Engineer: The target is a DUF721 domain-containing protein from Betaproteobacteria: MTPPPKQQAHTRPLSEALGANAMLGNLLERLRESEARLRCVRQVLPPAMRAHVRGGVLDEEGWNLLVPNSAVAAKLRQCLPLIEQVLLEDGWRRVALRVKVQAPER

The starting minibinder is: SLKEIIEEFLEKTKSMTYAELERYALDLIEDLKPRLAEKEREGDEGEAEGIRELLKGLRKFAREARKRAIEEARAAN

The predicted pose of the binder on its target:
């Protein structure tokens, strides 16, 4: 009795059998989405602000927009309605936008 | 960047055994821990959040890889 041939001629990667794409691919896609959303956001920011605003990690509950100080945060908060509108017009689903102040990168 | 780290992980692990997968994940976890501590000290919460999520995924992956490696070693006896 010959066992049936395997489902494919070559071995599926063992990392896929462990679910690497589901666990890490999801994070990768969210990081890519954050960068794409940030590109969209920058189109409506004043030029002087663009370098100061970074995207944080995106999840189902929200997206953090990161700024270096409270003065930039206040200006960014004034832009939030326009930012929400442009993201929706560009096809992104609505998520909560949260402005967070953090220390500058070294 | 975190994207590059994840992309490299997914590419390099395509040809690994379960034991190699565990070792690779554990080595990466150990490399990321001091980077996380540095980002936390700097107040770079954007990077720190990403590293925490990556570590969570890697720890789960390493546990599963270890489980499969042990099962494989037992079956080879």
């Amino acid at each position: 009795m010959t066992p049936p041939p395997k489902q494919q001629a070559h071995t599926r990667p063992l990392s896929e059998a462990l679910g690497a794409n589901a666990m890490l691919g999801n994070l990768l896609e969210r990081l890519r989405e954050s960068e794409a959303r940030l590109r969209c956001v920058r189109q409506v920011l004043p030029p002087a602000m663009r370098a100061h605003v970074r995207g944080g990690v995106l999840d189902e509950e929200g997206w953090n927009l990161l700024v270096p100080n409270s003065a930039v945060a206040a200006k960014l908060r004034q832009c939030l309605p326009l930012i929400e509108q442009v993201l929706l017009e560009d096809g992104w689903r609505r998520v909560a936008l949260r402005v967070k102040v953090q220390a500058p990168e070294r | 960047s975190l994207k590059e780290i994840i992309e490299e992980f997914l590419e390099k692990t395509k040809s690994m055994t379960y034991a190699e997968l565990e070792r690779y994940a554990l080595d990466l976890i150990e490399d990321l821990k001091p980077r996380l501590a540095e980002k936390e000290r700097e107040g770079d919460e954007g990077e720190a959040e990403g590293i925490r999520e990556l570590l969570k995924g890697l720890r789960k992956f390493a546990r599963e890889a270890r489980k499969r490696a042990i099962e494989e070693a037992r079956a080879a006896n």

All structures and binding outcomes here are computed, not measured.

What's the binding outcome of tryptophan in place of Lys3 and phenylalanine in place of Glu49 in the binder? Lys3 lies against target Leu28, Leu31 and Arg32 and forms a salt bridge with Glu35, while Glu49 meets target Val57.

Analyst: A large predicted reduction, with no reliable bound structure. Losing the salt bridge may contribute, but either substitution could be responsible.

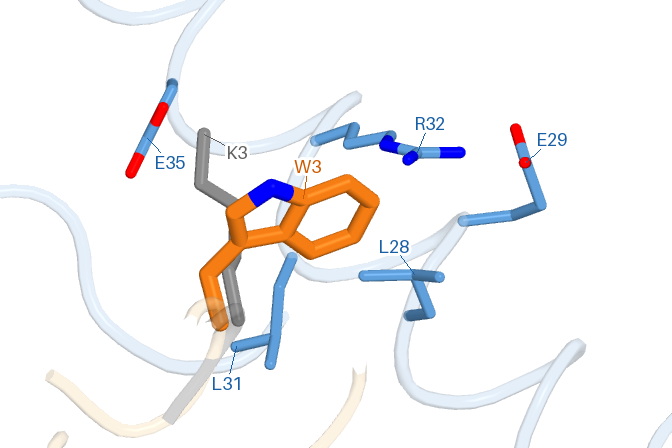
Tryptophan (orange) in place of Lys3 (gray), overlaid on the starting pose near target Leu28, Leu31, Arg32 and Glu35 (blue). Dashes in these pictures mark polar contacts in a single prediction; only those that persist from model to model count as bonds in the text.

Engineer: Binder Phe9 rests on target Leu24, and binder Glu38 grazes target Arg106. How do tyrosine in place of Phe9 and phenylalanine in place of Glu38 affect the bound state?

Analyst: It is predicted to be greatly destabilised, and no convincing arrangement emerges. A hydroxyl may suit that hydrophobic contact poorly, though its effect isn't isolated.

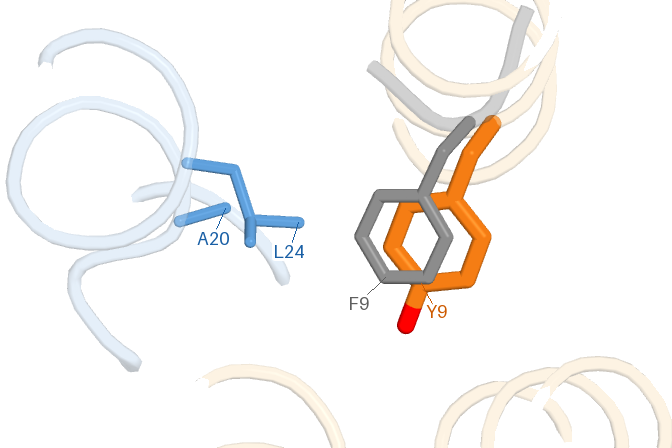
Tyrosine in place of Phe9, overlaid on the starting pose near target Ala20 and Leu24.

Engineer: Is it favourable to put glutamine in place of Leu21, which contacts target Leu14 and Ser15, and alanine in place of Lys60, which contacts target Met23?

Analyst: Yes, the prediction is favourable, and this mutant becomes the baseline. Gln21 only brushes target Pro13, Ala60 meets target Ala20, and binder Leu10 moves from target Ala20 to Leu24. The binder may sit better on the target helix, but neither substitution can take sole credit.

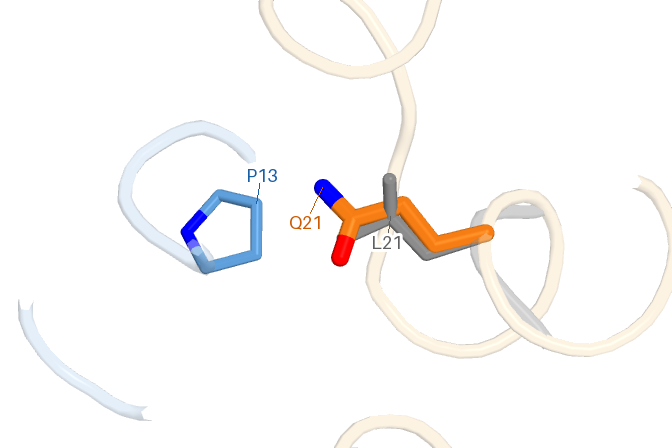
Glutamine in place of Leu21 near target Pro13, with the earlier binder overlaid on the mutant's pose.

Engineer: Would a mutant with phenylalanine in place of Tyr18, which lies against target Ala9, bind better or worse than that baseline?

Analyst: Neither; predicted binding is about the same. Phe18 meets target Pro13, and the hydroxyl seems dispensable.

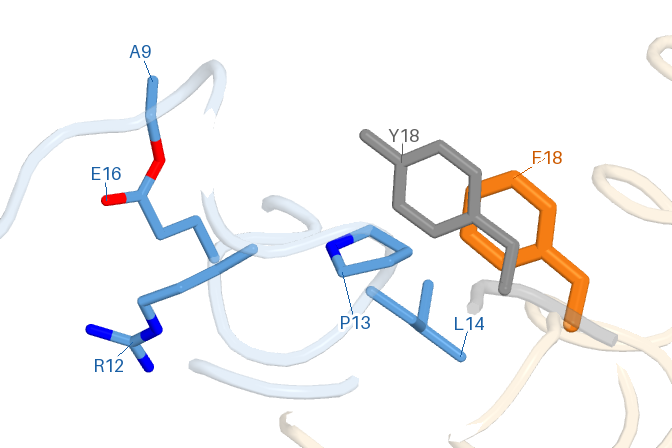
Phenylalanine in place of Tyr18, near target Ala9, Arg12 and Pro13.

Engineer: Binder Ile6 nestles among target Leu24, Leu27 and Leu28, while binder Arg68 has no stable partner. True or false: leucine in place of Ile6 with tyrosine in place of Arg68 weakens binding.

Analyst: False; modelled binding is tighter, and both join the baseline. Leu6 meets the same leucines, and Tyr68 makes no lasting contact. Leucine may fit better or favour the binder's first helix, but the contacts don't explain the gain.

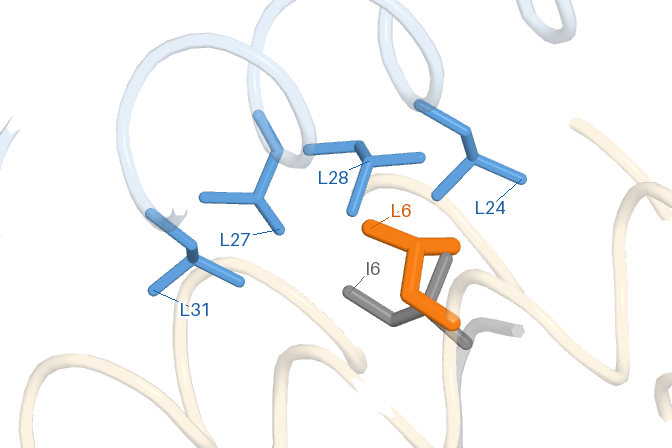
Leucine in place of Ile6, near target Leu24, Leu27, Leu28 and Leu31.

Engineer: What comes of aspartate in place of Glu72, which just reaches target His10?

Analyst: No meaningful shift is predicted, so the baseline stands. Asp72 has no consistent target contact, suggesting a peripheral position.

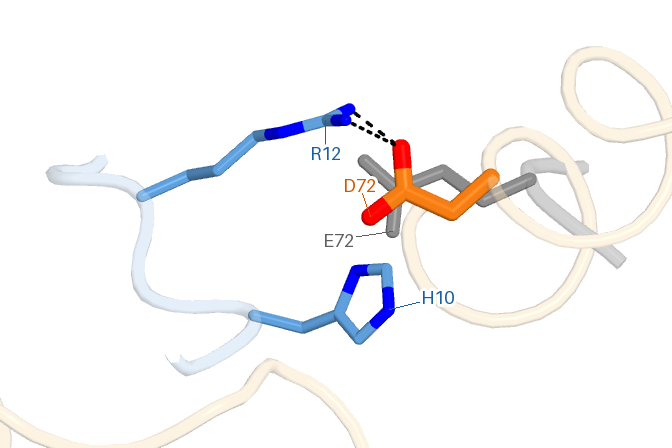
Aspartate in place of Glu72, near target His10 and Arg12.

Engineer: How does the bound state respond to arginine in place of Glu72 plus serine in place of Ala60, which now lightly touches target Ala20 and Met23?

Analyst: It is essentially unaltered in the prediction, and neither is kept. Ser60 rests on target Ala20, while Arg72 finds no regular partner. Binder Gln21 and Phe61 pick up target Arg12, without evident benefit.

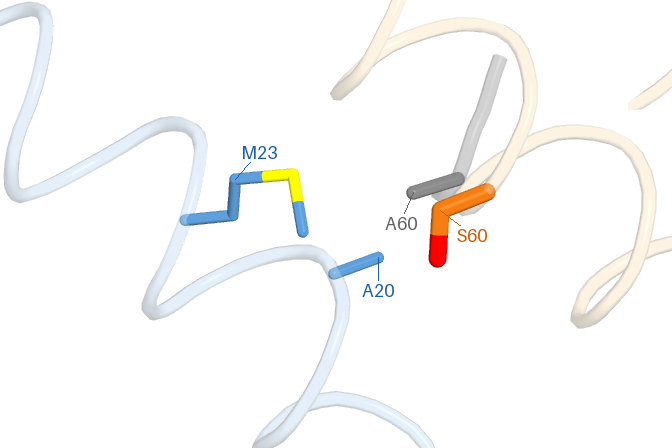
Serine in place of Ala60, near target Ala20 and Met23.

Engineer: Binder Glu47 skims target Arg54, and binder Ala76 has no persistent contact. Is methionine in place of Glu47 with glutamate in place of Ala76 favourable?

Analyst: It is computed to be neutral, leaving the baseline unchanged. Met47 only grazes target Glu105, and Glu76 remains unengaged, so both probably contribute little.

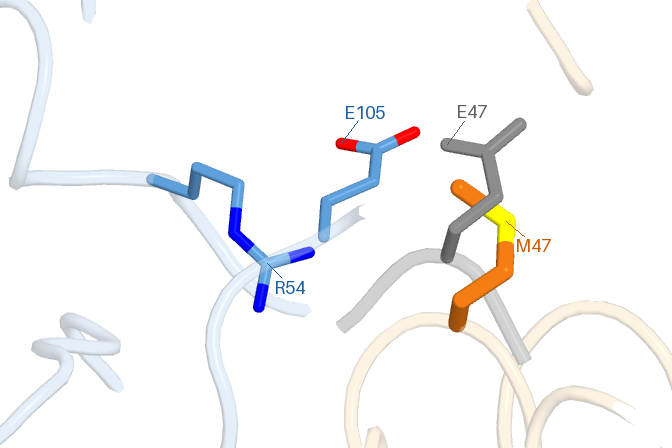
Methionine in place of Glu47, near target Arg54 and Glu105.

Engineer: How does a mutant compare with the baseline if it has tyrosine in place of Gln21, which now brushes target Arg12, and glutamine in place of Glu49, which sits against target Val57?

Analyst: It is predicted to bind worse. Tyr21 contacts target Leu14 and hydrogen-bonds to the backbone of target Arg12 and Leu14, while Gln49 leaves Val57 and scarcely reaches target Asn64. That loss may outweigh the added bonds, though the substitutions aren't separated.

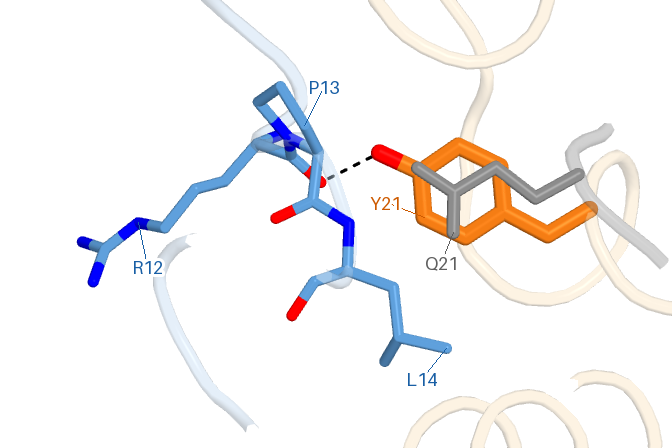
Tyrosine in place of Gln21, near target Arg12, Pro13 and Leu14.

Engineer: True or false: lysine in place of Leu54, which presses on target Leu27 from the binder's third helix, loosens binding.

Analyst: True, predicted binding is far weaker, with no dependable pose. The likely cost is putting a charge into a hydrophobic contact.

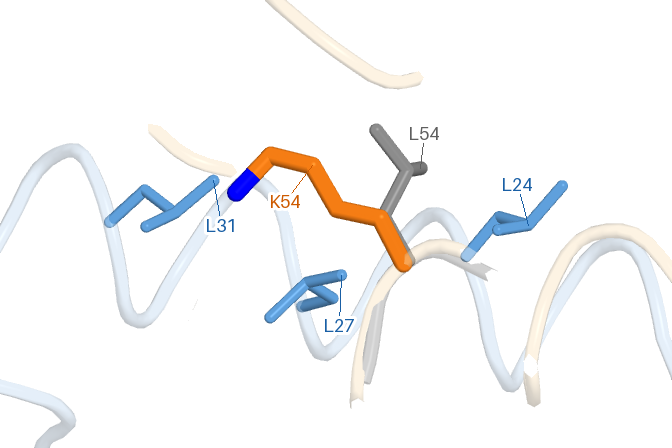
Lysine in place of Leu54, overlaid on the baseline pose near target Leu24, Leu27 and Leu31.

Engineer: What's the outcome of tyrosine in place of Leu6, which sits among target Leu24, Leu27 and Leu28?

Analyst: A large reduction in expected binding, and no trustworthy complex. The bulky, polar-tipped ring probably doesn't fit where leucine and isoleucine do.

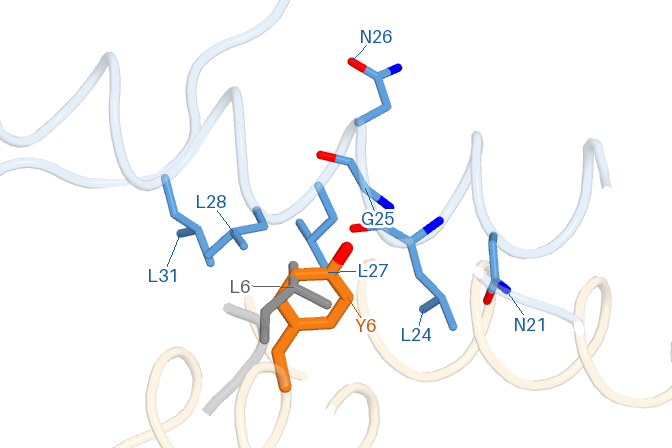
Tyrosine in place of Leu6, near target Leu24, Leu27, Leu28 and Leu31.

Engineer: How would you characterise glutamine in place of Thr13, which lacks a regular contact, together with lysine in place of Ala60, which skims target Ala20 and Met23?

Analyst: The modelled bound state is about as stable, so the baseline holds. Gln13 brushes target Leu14, and Lys60 lies against target Gly19 and Ala20. Position 60 appears tolerant, hinting that alanine wasn't the main source of the earlier gain.

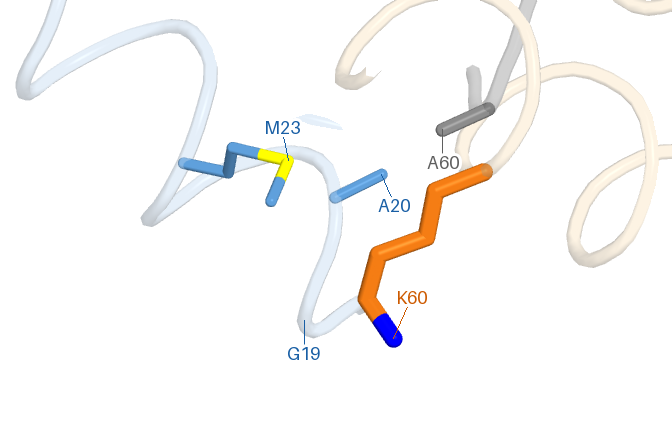
Lysine in place of Ala60, near target Gly19, Ala20 and Met23.

Engineer: Binder Leu2 grazes target Leu31, and binder Phe61 covers target Ala20 and Leu24. Is phenylalanine in place of Leu2 with isoleucine in place of Phe61 favourable?

Analyst: No, it is predicted to be unfavourable. Phe2 engages Leu31 and Ile61 adds target Asn21, but binder Lys3 and Glu7 lose their packing against target Arg32, and binder Leu54 trades target Leu27 for Leu24. That rearrangement may be the cost, whichever substitution drives it.

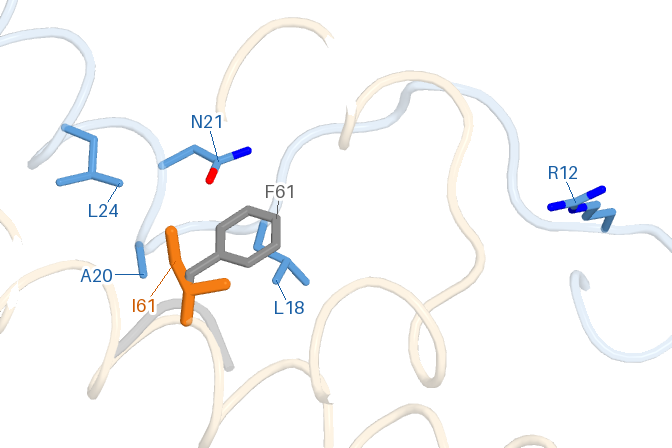
Isoleucine in place of Phe61, near target Ala20, Asn21 and Leu24.

Engineer: Binder Tyr18 now rests against target Arg12. Would the mutant with glutamate in place of Tyr18 bind more or less tightly than the baseline?

Analyst: Neither; computed binding is similar, and tyrosine stays. Glu18 holds no lasting contact, again suggesting that this position matters little.

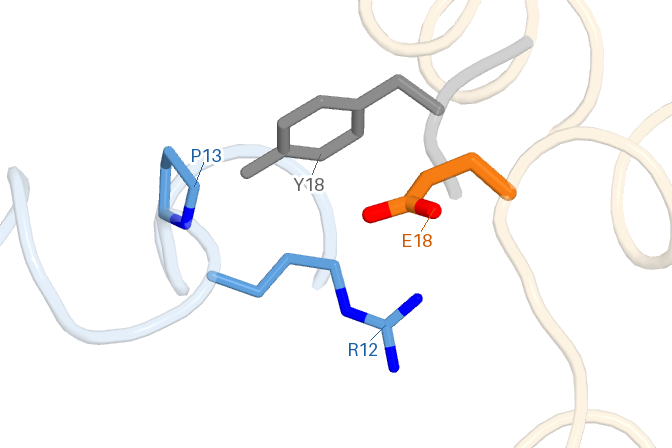
Glutamate in place of Tyr18, near target Arg12 and Pro13.

Engineer: Binder Leu6 occupies the target's leucine patch, and binder Lys56 lies along target Met23. True or false: phenylalanine in place of Leu6 with methionine in place of Lys56 weakens binding.

Analyst: True, the predicted loss is large, with no credible pose. Alongside the tyrosine mutant, this suggests aromatic rings are too bulky at position 6, although Met56 may contribute.

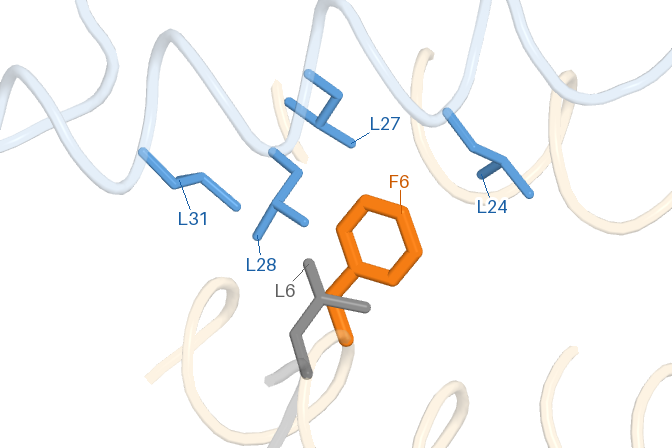
Phenylalanine in place of Leu6, near target Leu24, Leu27, Leu28 and Leu31.

Engineer: What's the binding outcome of aspartate in place of Gly46, which makes glancing contact with target Leu66 and Gln102?

Analyst: A predicted improvement, and it joins the baseline. Asp46 settles against Gly56, Val57 and Leu66 on the target's strands, hydrogen-bonding to target Asn64 and the Val57 backbone. The pose shifts, and binder Asp44 loses its salt bridge to target Arg54. The new carboxylate seems to more than compensate, anchoring the start of the third helix where glycine offers no side chain.

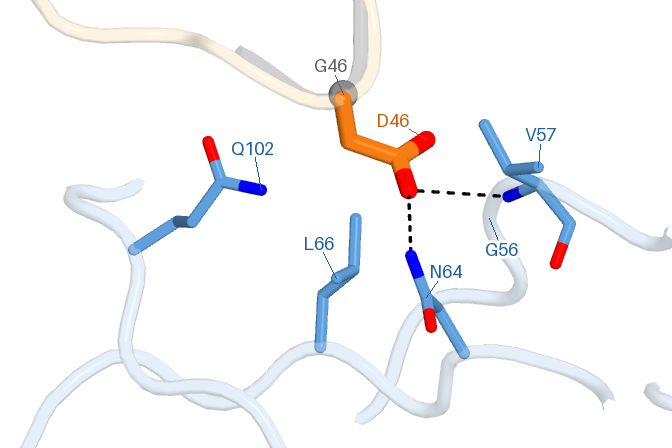
Aspartate in place of Gly46 near target Gly56, Val57, Asn64 and Leu66, with the earlier binder overlaid on the mutant's pose.

Engineer: Which design ranks highest overall?

Analyst: That mutant, carrying Leu6, Gln21, Asp46, Ala60 and Tyr68, is predicted to bind far better than the start: SLKEILEEFLEKTKSMTYAEQERYALDLIEDLKPRLAEKEREGDEDEAEGIRELLKGLRAFAREARKYAIEEARAAN

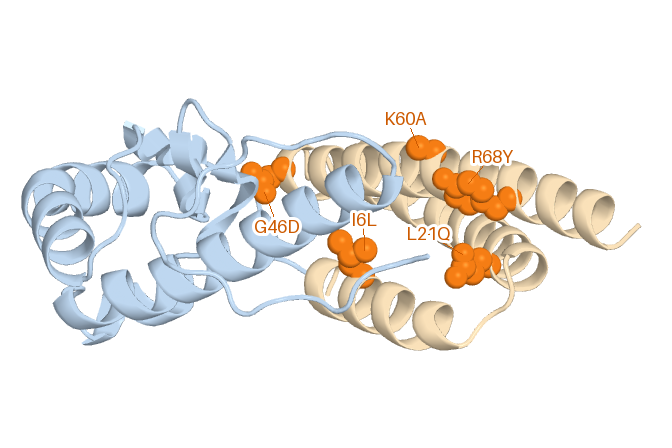
The whole complex, with the target pale blue, the binder pale orange and side chains that differ from the start as orange spheres.

Engineer: What does this target want from a binder?

Analyst: The predictions favour hydrophobic cover for the target's helical Ala20, Leu24, Leu27, Leu28 and Leu31, supplied by binder Leu2, Leu6, Phe9, Leu10, Leu54 and Phe61. Complementary charges border that patch: binder Lys3, Glu7 and Glu53 pair with target Glu35, Arg32 and Arg30, respectively. Hydrogen-bond acceptors complete the interface, with binder Asp46 on the strands and binder Glu64 at the backbone of target Ala20.

On the binder, the predictions favour an aliphatic side chain over an aromatic one at position 6, and argue against a charge at 54. Replacing Lys3, Phe9, Glu49 or Phe61 looks risky, though that evidence comes only from paired substitutions. Positions 18, 60 and 72 appear to tolerate variety.